Designing a minibinder against PemK

The target is the growth inhibitor PemK from Enterobacterales: MSINFKPKVGQVLDCNYGVYPKDTNGCILDNIVDAHMPPEMVKRRLVIVLNGKLNGNSSIVVPLSTTLDEIKLKRGFHVQLDAGVIEDLKYFPPKTCWAKCDMVQTVSNRRLNKPMLAGRGWLSQCIPVNIITLIQQAILNSIKSSENLLM

The starting binder has 91 residues: SKEFEKHKKEFEKILKKLPISKKEYRQLIKLYEQVGYALEDEDYDELEKAFKKFVKAAEKAGMSDKKLDKIVDKIKKKVEKLMEERLAKQQ

Backbone model:
């Protein structure tokens, strides 16, 4: 069931980004413009909310991944979150993960759900402000057109 | 609410096996119903409030962790189903 509230900055949510369309053999169809195509974000992922106050129906989010991309981490496009920063969840492993800040996206709140705890209940957690600051800087790094710009 | 009445009837059978007062029985039924209403409303604030009260009351009434975890798992599976049905209906 989708969220029915405006999420807070730093809130951890469950986002269903959707799927790539596939042919009858299970091969990805990468030429359907009305659908997701690689390398667009897909799957059910944890996200960190950066803005939940756009219009009450959409939020700006950054996806988390358990896959390290050393090049993007070194370029400052990703932010590491150590294991244990997020409470243990039912459907997401308690592993080190990376905020893929170059994949920042506005999504419909209809895609957003509260994560289920490994125990009883649902997650009500925001990540620490220092990590939010690093994520904001990594987004800025991802959208810079020139290193010589004075900001 | 035909599905809800079936699940409520199953829950009543579990409650009848517990050494609880009539007051505790009625309280647990009422709290179970409030969880059901929150699921119909698709409202996380209602759900988490009703769920927290339900779990606390079930523990106080002596429900085993195994039985309570099964009921909790059914509630979580219903939330998962609502997540899937909502996306399918929007397409």
């Amino acid at each position: 069931m989708s969220i029915n509230f405006k999420p807070k900055v730093g809130q951890v949510l469950d986002c269903n980004y959707g799927v790539y369309p596939k042919d009858t053999n299970g091969c990805i169809l990468d030429n359907i413009v009305d659908a997701h195509m690689p390398p667009e974000m897909v799957k059910r992922r944890l996200v960190i909310v950066l803005n939940g106050k756009l219009n009450g129906n959409s939020s700006i989010v950054v996806p988390l991944s358990t896959t390290l991309d050393e090049i993007k981490l070194k370029r400052g496009f990703h932010v590491q979150l150590d294991a244990g920063v997020i409470e243990d969840l039912k459907y997401f492993p308690p592993k080190t993960c990376w905020a893929k800040c170059d994949m920042v996206q506005t999504v419909s709140n209809r895609r957003l759900n509260k994560p289920m705890l490994a125990g009883r209940g649902w997650l009500s957690q925001c990540i620490p402000v220092n990590i939010i600051t690093l994520i904001q800087q990594a987004i800025l790094n991802s959208i810079k057109s020139s290193e010589n710009l004075l900001m | 609410s035909k599905e809800f009445e079936k699940h409520k009837k199953e829950f009543e059978k579990i409650l009848k096996k517990l050494p609880i007062s009539k007051k505790e029985y009625r309280q647990l039924i009422k709290l179970y119903e409030q969880v059901g209403y929150a699921l119909e409303d698709e409202d996380y604030d209602e759900l988490e409030k009703a769920f927290k009260k339900f779990v606390k009351a079930a523990e106080k009434a002596g429900m085993s962790d195994k039985k309570l975890d099964k009921i909790v798992d059914k509630i979580k599976k219903k939330v998962e189903k609502l997540m899937e049905e909502r996306l399918a209906k929007q397409q």

The site is mostly loops, including the target's N-terminus, K90, Y91 and the stretch from N113 to W122. The binder faces it mainly with helices 3 and 4. Every structure and every shift in binding below is computed, not measured. Changes are made to the binder, always on the best design so far, called the baseline.

1. Would L18→I + G36→L + Y44→M + V72→A be predicted to outcompete the baseline? L18 and G36 have no steady contact, Y44 (helix 3) lies along target residues M1 to F5 and K114, and V72 (helix 4) rests against target R120. No, it would plausibly lose. M44 reaches W122 but lacks tyrosine's hydrogen bonds, and A72 only grazes R120. Either loss could contribute.

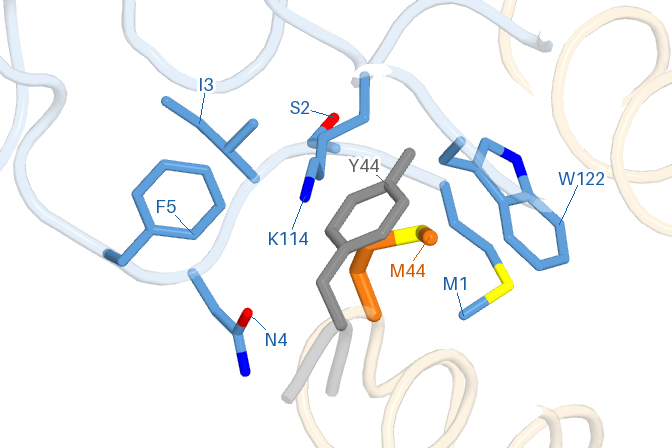
Y44→M near target M1, N4, K114 and W122, with the old side chain gray, the new orange and the target blue. Here and below, any dashes link polar atoms that lie close in one sampled model; the description keeps to bonds found in a majority of the models.

2. True or false: R86→Q is predicted to favor binding. R86, on helix 4, sits near the target's likewise positive R110. True, and this becomes the baseline. Q86 lies against target M1 and hydrogen-bonds to S2, and removing the repulsion probably helps.

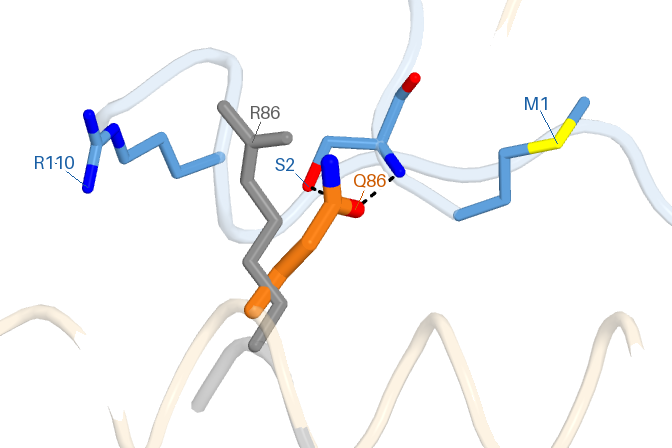
R86→Q near target M1, S2 and R110.

3. Does E42→P + K76→N + E80→L improve predicted recognition? Loop residue E42 touches target M1. On helix 4, K76 contacts target M116 and hydrogen-bonds to the L117 and G119 backbone, while E80 pairs with target R44 and touches Y91 and M116. No, recognition worsens. The packing persists, but those hydrogen bonds and the salt bridge vanish, perhaps with too little in return.

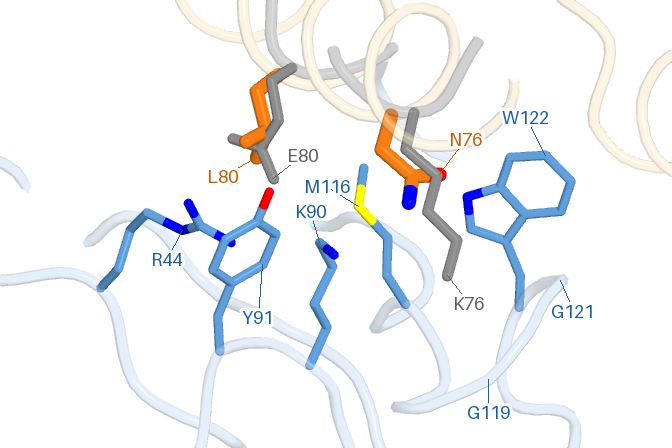
K76→N + E80→L near target R44, Y91, M116 and G119.

4. Would D69→N be expected to outcompete the baseline? D69, on helix 4, forms a salt bridge with target R120. No, it would plausibly lose. N69 still hydrogen-bonds to R120, but a neutral amide probably holds arginine less firmly than a carboxylate does.

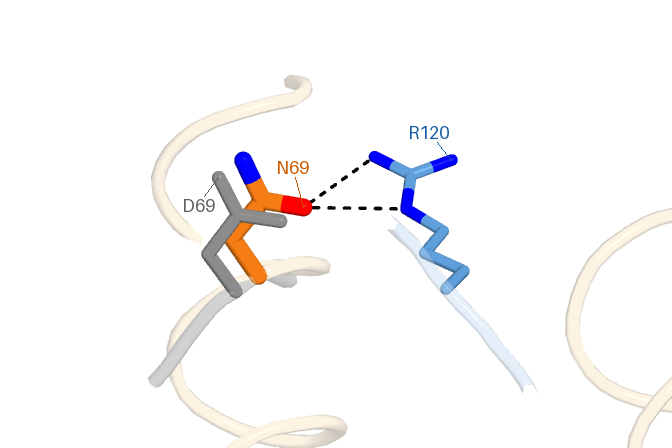
D69→N beside target R120.

5. True or false: Y44→Q + D69→N + K76→F is predicted to favor binding. Y44 lines the target's N-terminus, D69 pairs with R120, and K76 bonds to the target's loop backbone. True, and all three are kept. Q44 contacts target M1, K114 and W122, N69 hydrogen-bonds to R120, and F76 nestles among K90, M116, G121 and W122. Since D69→N loses alone, the gain likely comes from the other changes, perhaps from the ring filling a largely nonpolar patch.

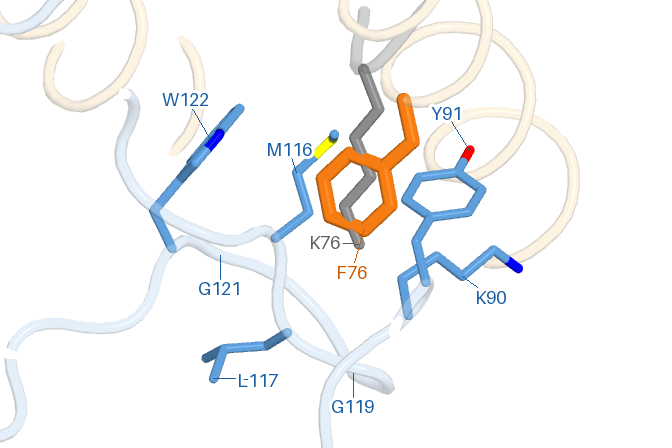
K76→F near target K90, M116, G121 and W122.

6. Does Q86→E improve predicted recognition? Q86 hydrogen-bonds to target S2. No, recognition is about the same, and Q86 stays. E86 only brushes S2 and R110. Shedding arginine's positive charge may therefore matter more here than the hydrogen bond.

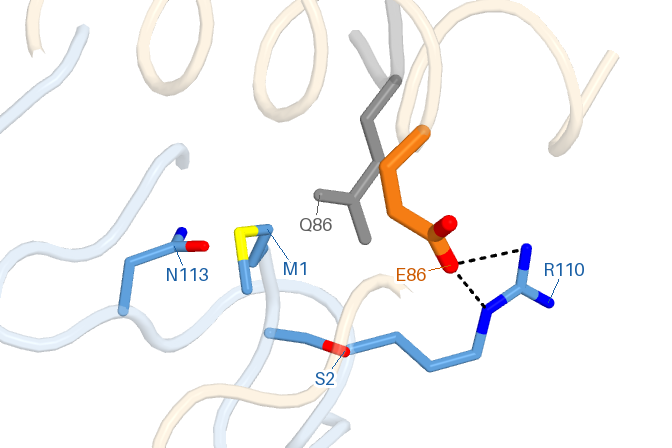
Q86→E near target S2 and R110.

7. Would F76→L + E80→R + L87→Q + Q90→K be predicted to outcompete the baseline? All lie on helix 4: F76 fills the target's M116 and W122 patch, E80 pairs with target R44, L87 touches N16, and Q90 skims R110 and R111. No, it would plausibly lose by a wide margin. L76 no longer reaches G121, Q87 still meets N16, and K90 of the binder has no steady partner. R80 turns attraction to R44 into repulsion, a likely but unisolated cause.

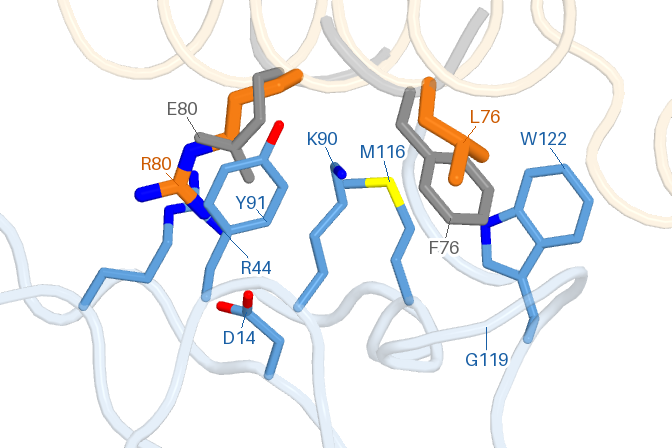
F76→L + E80→R near target R44, Y91, M116 and W122.

8. True or false: D65→I is predicted to favor binding. D65, on helix 4, forms a salt bridge with target R120. False; it would strongly disfavor binding. I65 hardly meets R120 and cannot balance its charge, which suggests that this salt bridge is an anchor.

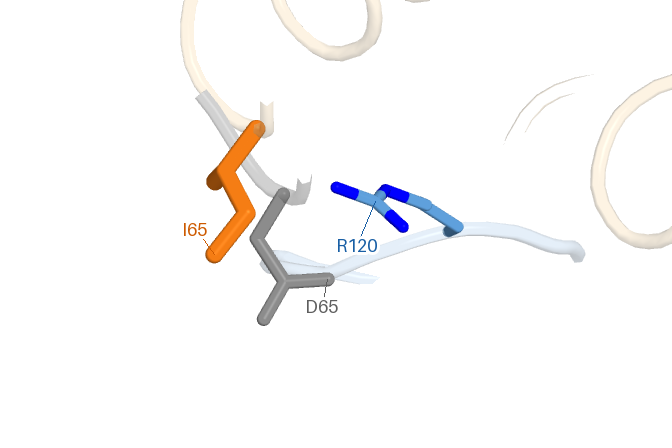
D65→I beside target R120.

9. Does L87→F improve predicted recognition? L87 rests on target N16. No, recognition is essentially unaffected, so L87 stays. The ring contacts target G18 and R111 instead, apparently an even trade.

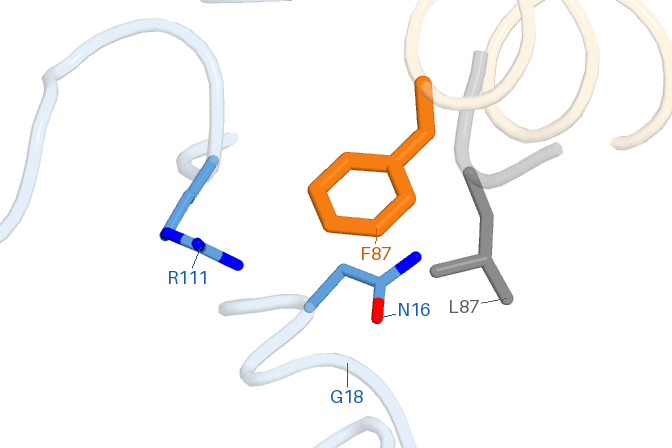
L87→F near target N16, G18 and R111.

10. Would E42→A + L47→F + E59→F + F76→L be expected to outcompete the baseline? E42 touches target M1, and F76 sits against M116 and W122. On helix 3, L47 contacts target M1 and W122, and E59 pairs with R120. No, it would plausibly lose heavily. The binder cannot be placed reliably, so contacts offer no explanation, though removing an acid from R120 is one suspect.

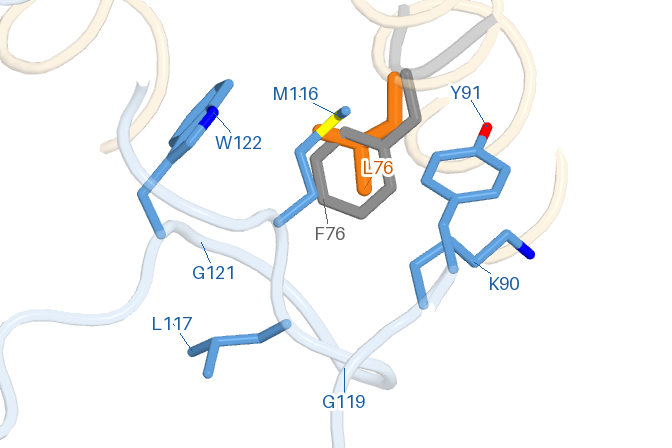
F76→L, laid onto the baseline's pose, near target K90, M116 and W122.

11. True or false: D73→W + M83→W + Q86→M + Q90→D is predicted to favor binding. Along helix 4, D73 pairs with target K90, M83 touches N113, Q86 bonds to S2, and Q90 skims R110 and R111. False; it would greatly disfavor binding. No trustworthy arrangement emerges, so crowding by the tryptophans and loss of the salt bridge remain guesses.

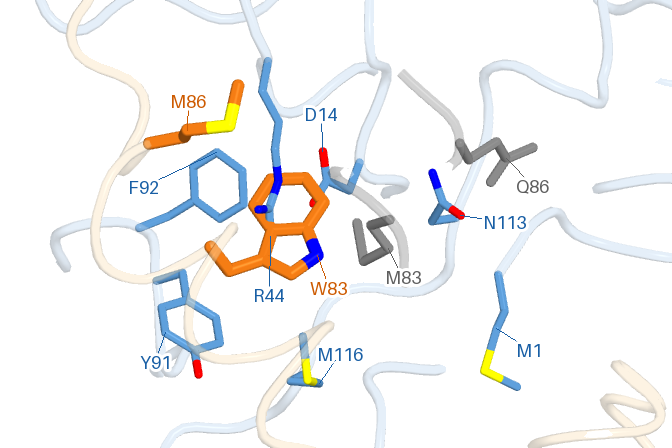
M83→W + Q86→M, laid onto the baseline's pose, near target M1, R44 and N113.

12. Does E42→L + E80→M + M83→Q + L87→F improve predicted recognition? E42 touches target M1, M83 touches N113, and L87 touches N16. E80 pairs with target R44 but also lies near the negative D14. Yes, recognition improves, and all four carry forward. L42 stays on M1, M80 lies against R44, Y91 and M116, Q83 hydrogen-bonds to R44, and F87 spans N16, G18 and R111. Neutral side chains may engage R44 without repelling D14, though the credit cannot be divided.

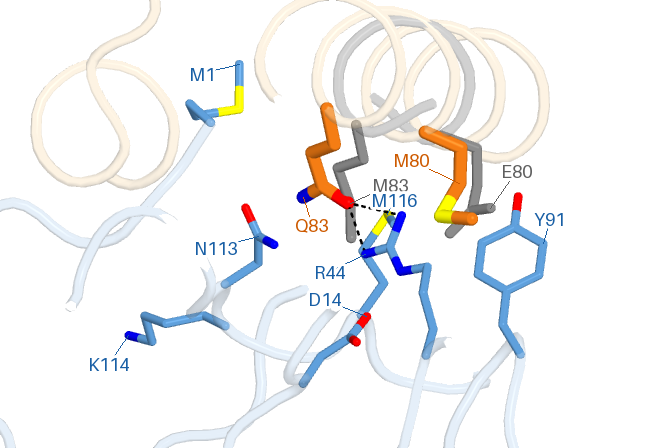
E80→M + M83→Q near target D14, R44, Y91 and N113.

13. Would L39→F + Q83→E + F87→Y be predicted to outcompete the baseline? L39 (helix 2) grazes target M1, Q83 bonds to R44, and F87 covers N16, G18 and R111. No, it would plausibly lose. F39 settles on M1 as L42 leaves it, and Y87 keeps the same partners. E83 gains a salt bridge to R44 and a hydrogen bond to M1, but approaches D14, which may offset both.

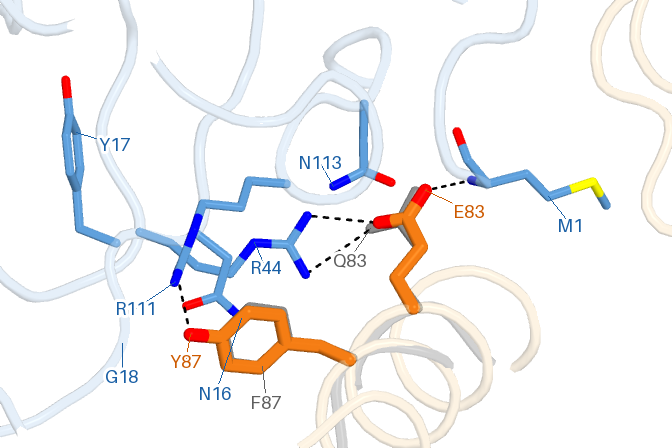
Q83→E + F87→Y near target M1, N16, R44 and R111.

14. True or false: D65→K + E84→M + F87→H is predicted to favor binding. D65 pairs with target R120, E84 (helix 4) pairs with target R44, and F87 covers N16, G18 and R111. False; it would sharply disfavor binding. Both salt bridges disappear, and H87 misses G18. Given the result for D65→I, losing that aspartate could explain much of the drop.

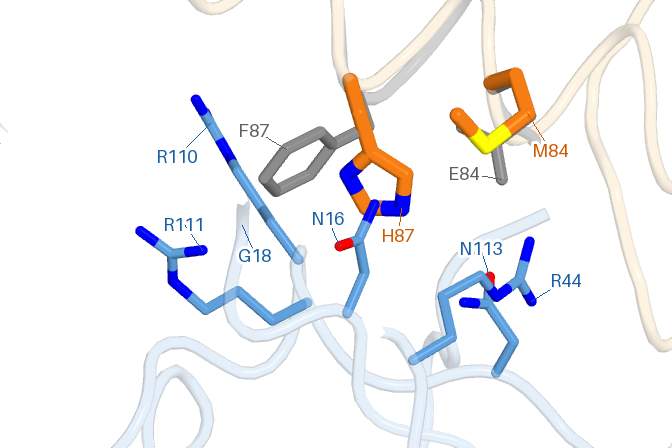
E84→M + F87→H near target N16, G18, R44 and R111.

15. Does Q44→E improve predicted recognition? Q44 lies against target K114 and W122. No, recognition worsens. E44 leaves both for M1 and forms no salt bridge with K114. A charge may be harder to accommodate beside the tryptophan than an amide.

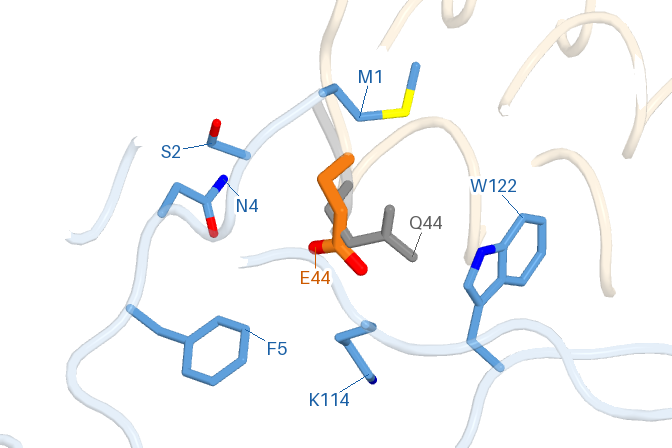
Q44→E near target M1, K114 and W122.

The best is design 12, which has a confidently modelled interface and is predicted to bind far better than the start: SKEFEKHKKEFEKILKKLPISKKEYRQLIKLYEQVGYALEDLDQDELEKAFKKFVKAAEKAGMSDKKLNKIVDKIFKKVMKLQEEQFAKQQ

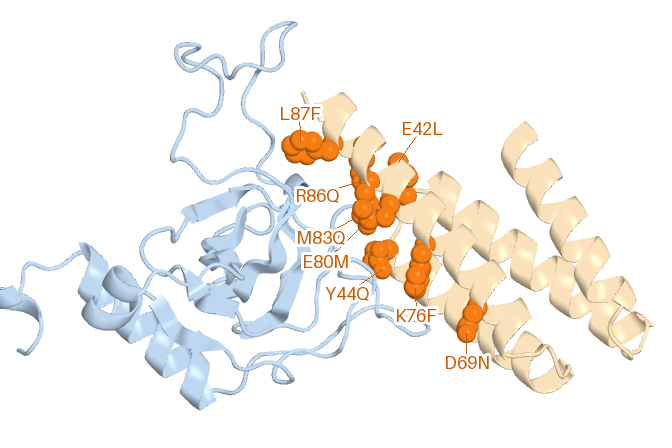
The final complex, with the target pale blue, the binder pale orange and side chains that differ from the start as orange spheres.

The predictions favor a binder that surrounds target R120 with acids at 59 and especially 65, with F51, L68 and V72 packed alongside. Aspartate beats asparagine at 69 when compared alone, although the best design carries N69. Binder E48, D73 and E84 pair with target K114, K90 and R44, respectively.

Around target M1, M116 and W122, the favored design places nonpolar L42, L47, F76 and V79, with glutamine preferred to glutamate at 44. Neutral M80 and Q83 meet target R44, though these, like L42 and F76, arrive only in groups. Position 86 takes glutamine or glutamate, and 87 takes leucine or phenylalanine.

Above all, the predictions argue against replacing D65. They also disfavor arginine at 86 and, less certainly, a positive charge at 80 or an acid at 83, where the target's R44 and D14 both lie close.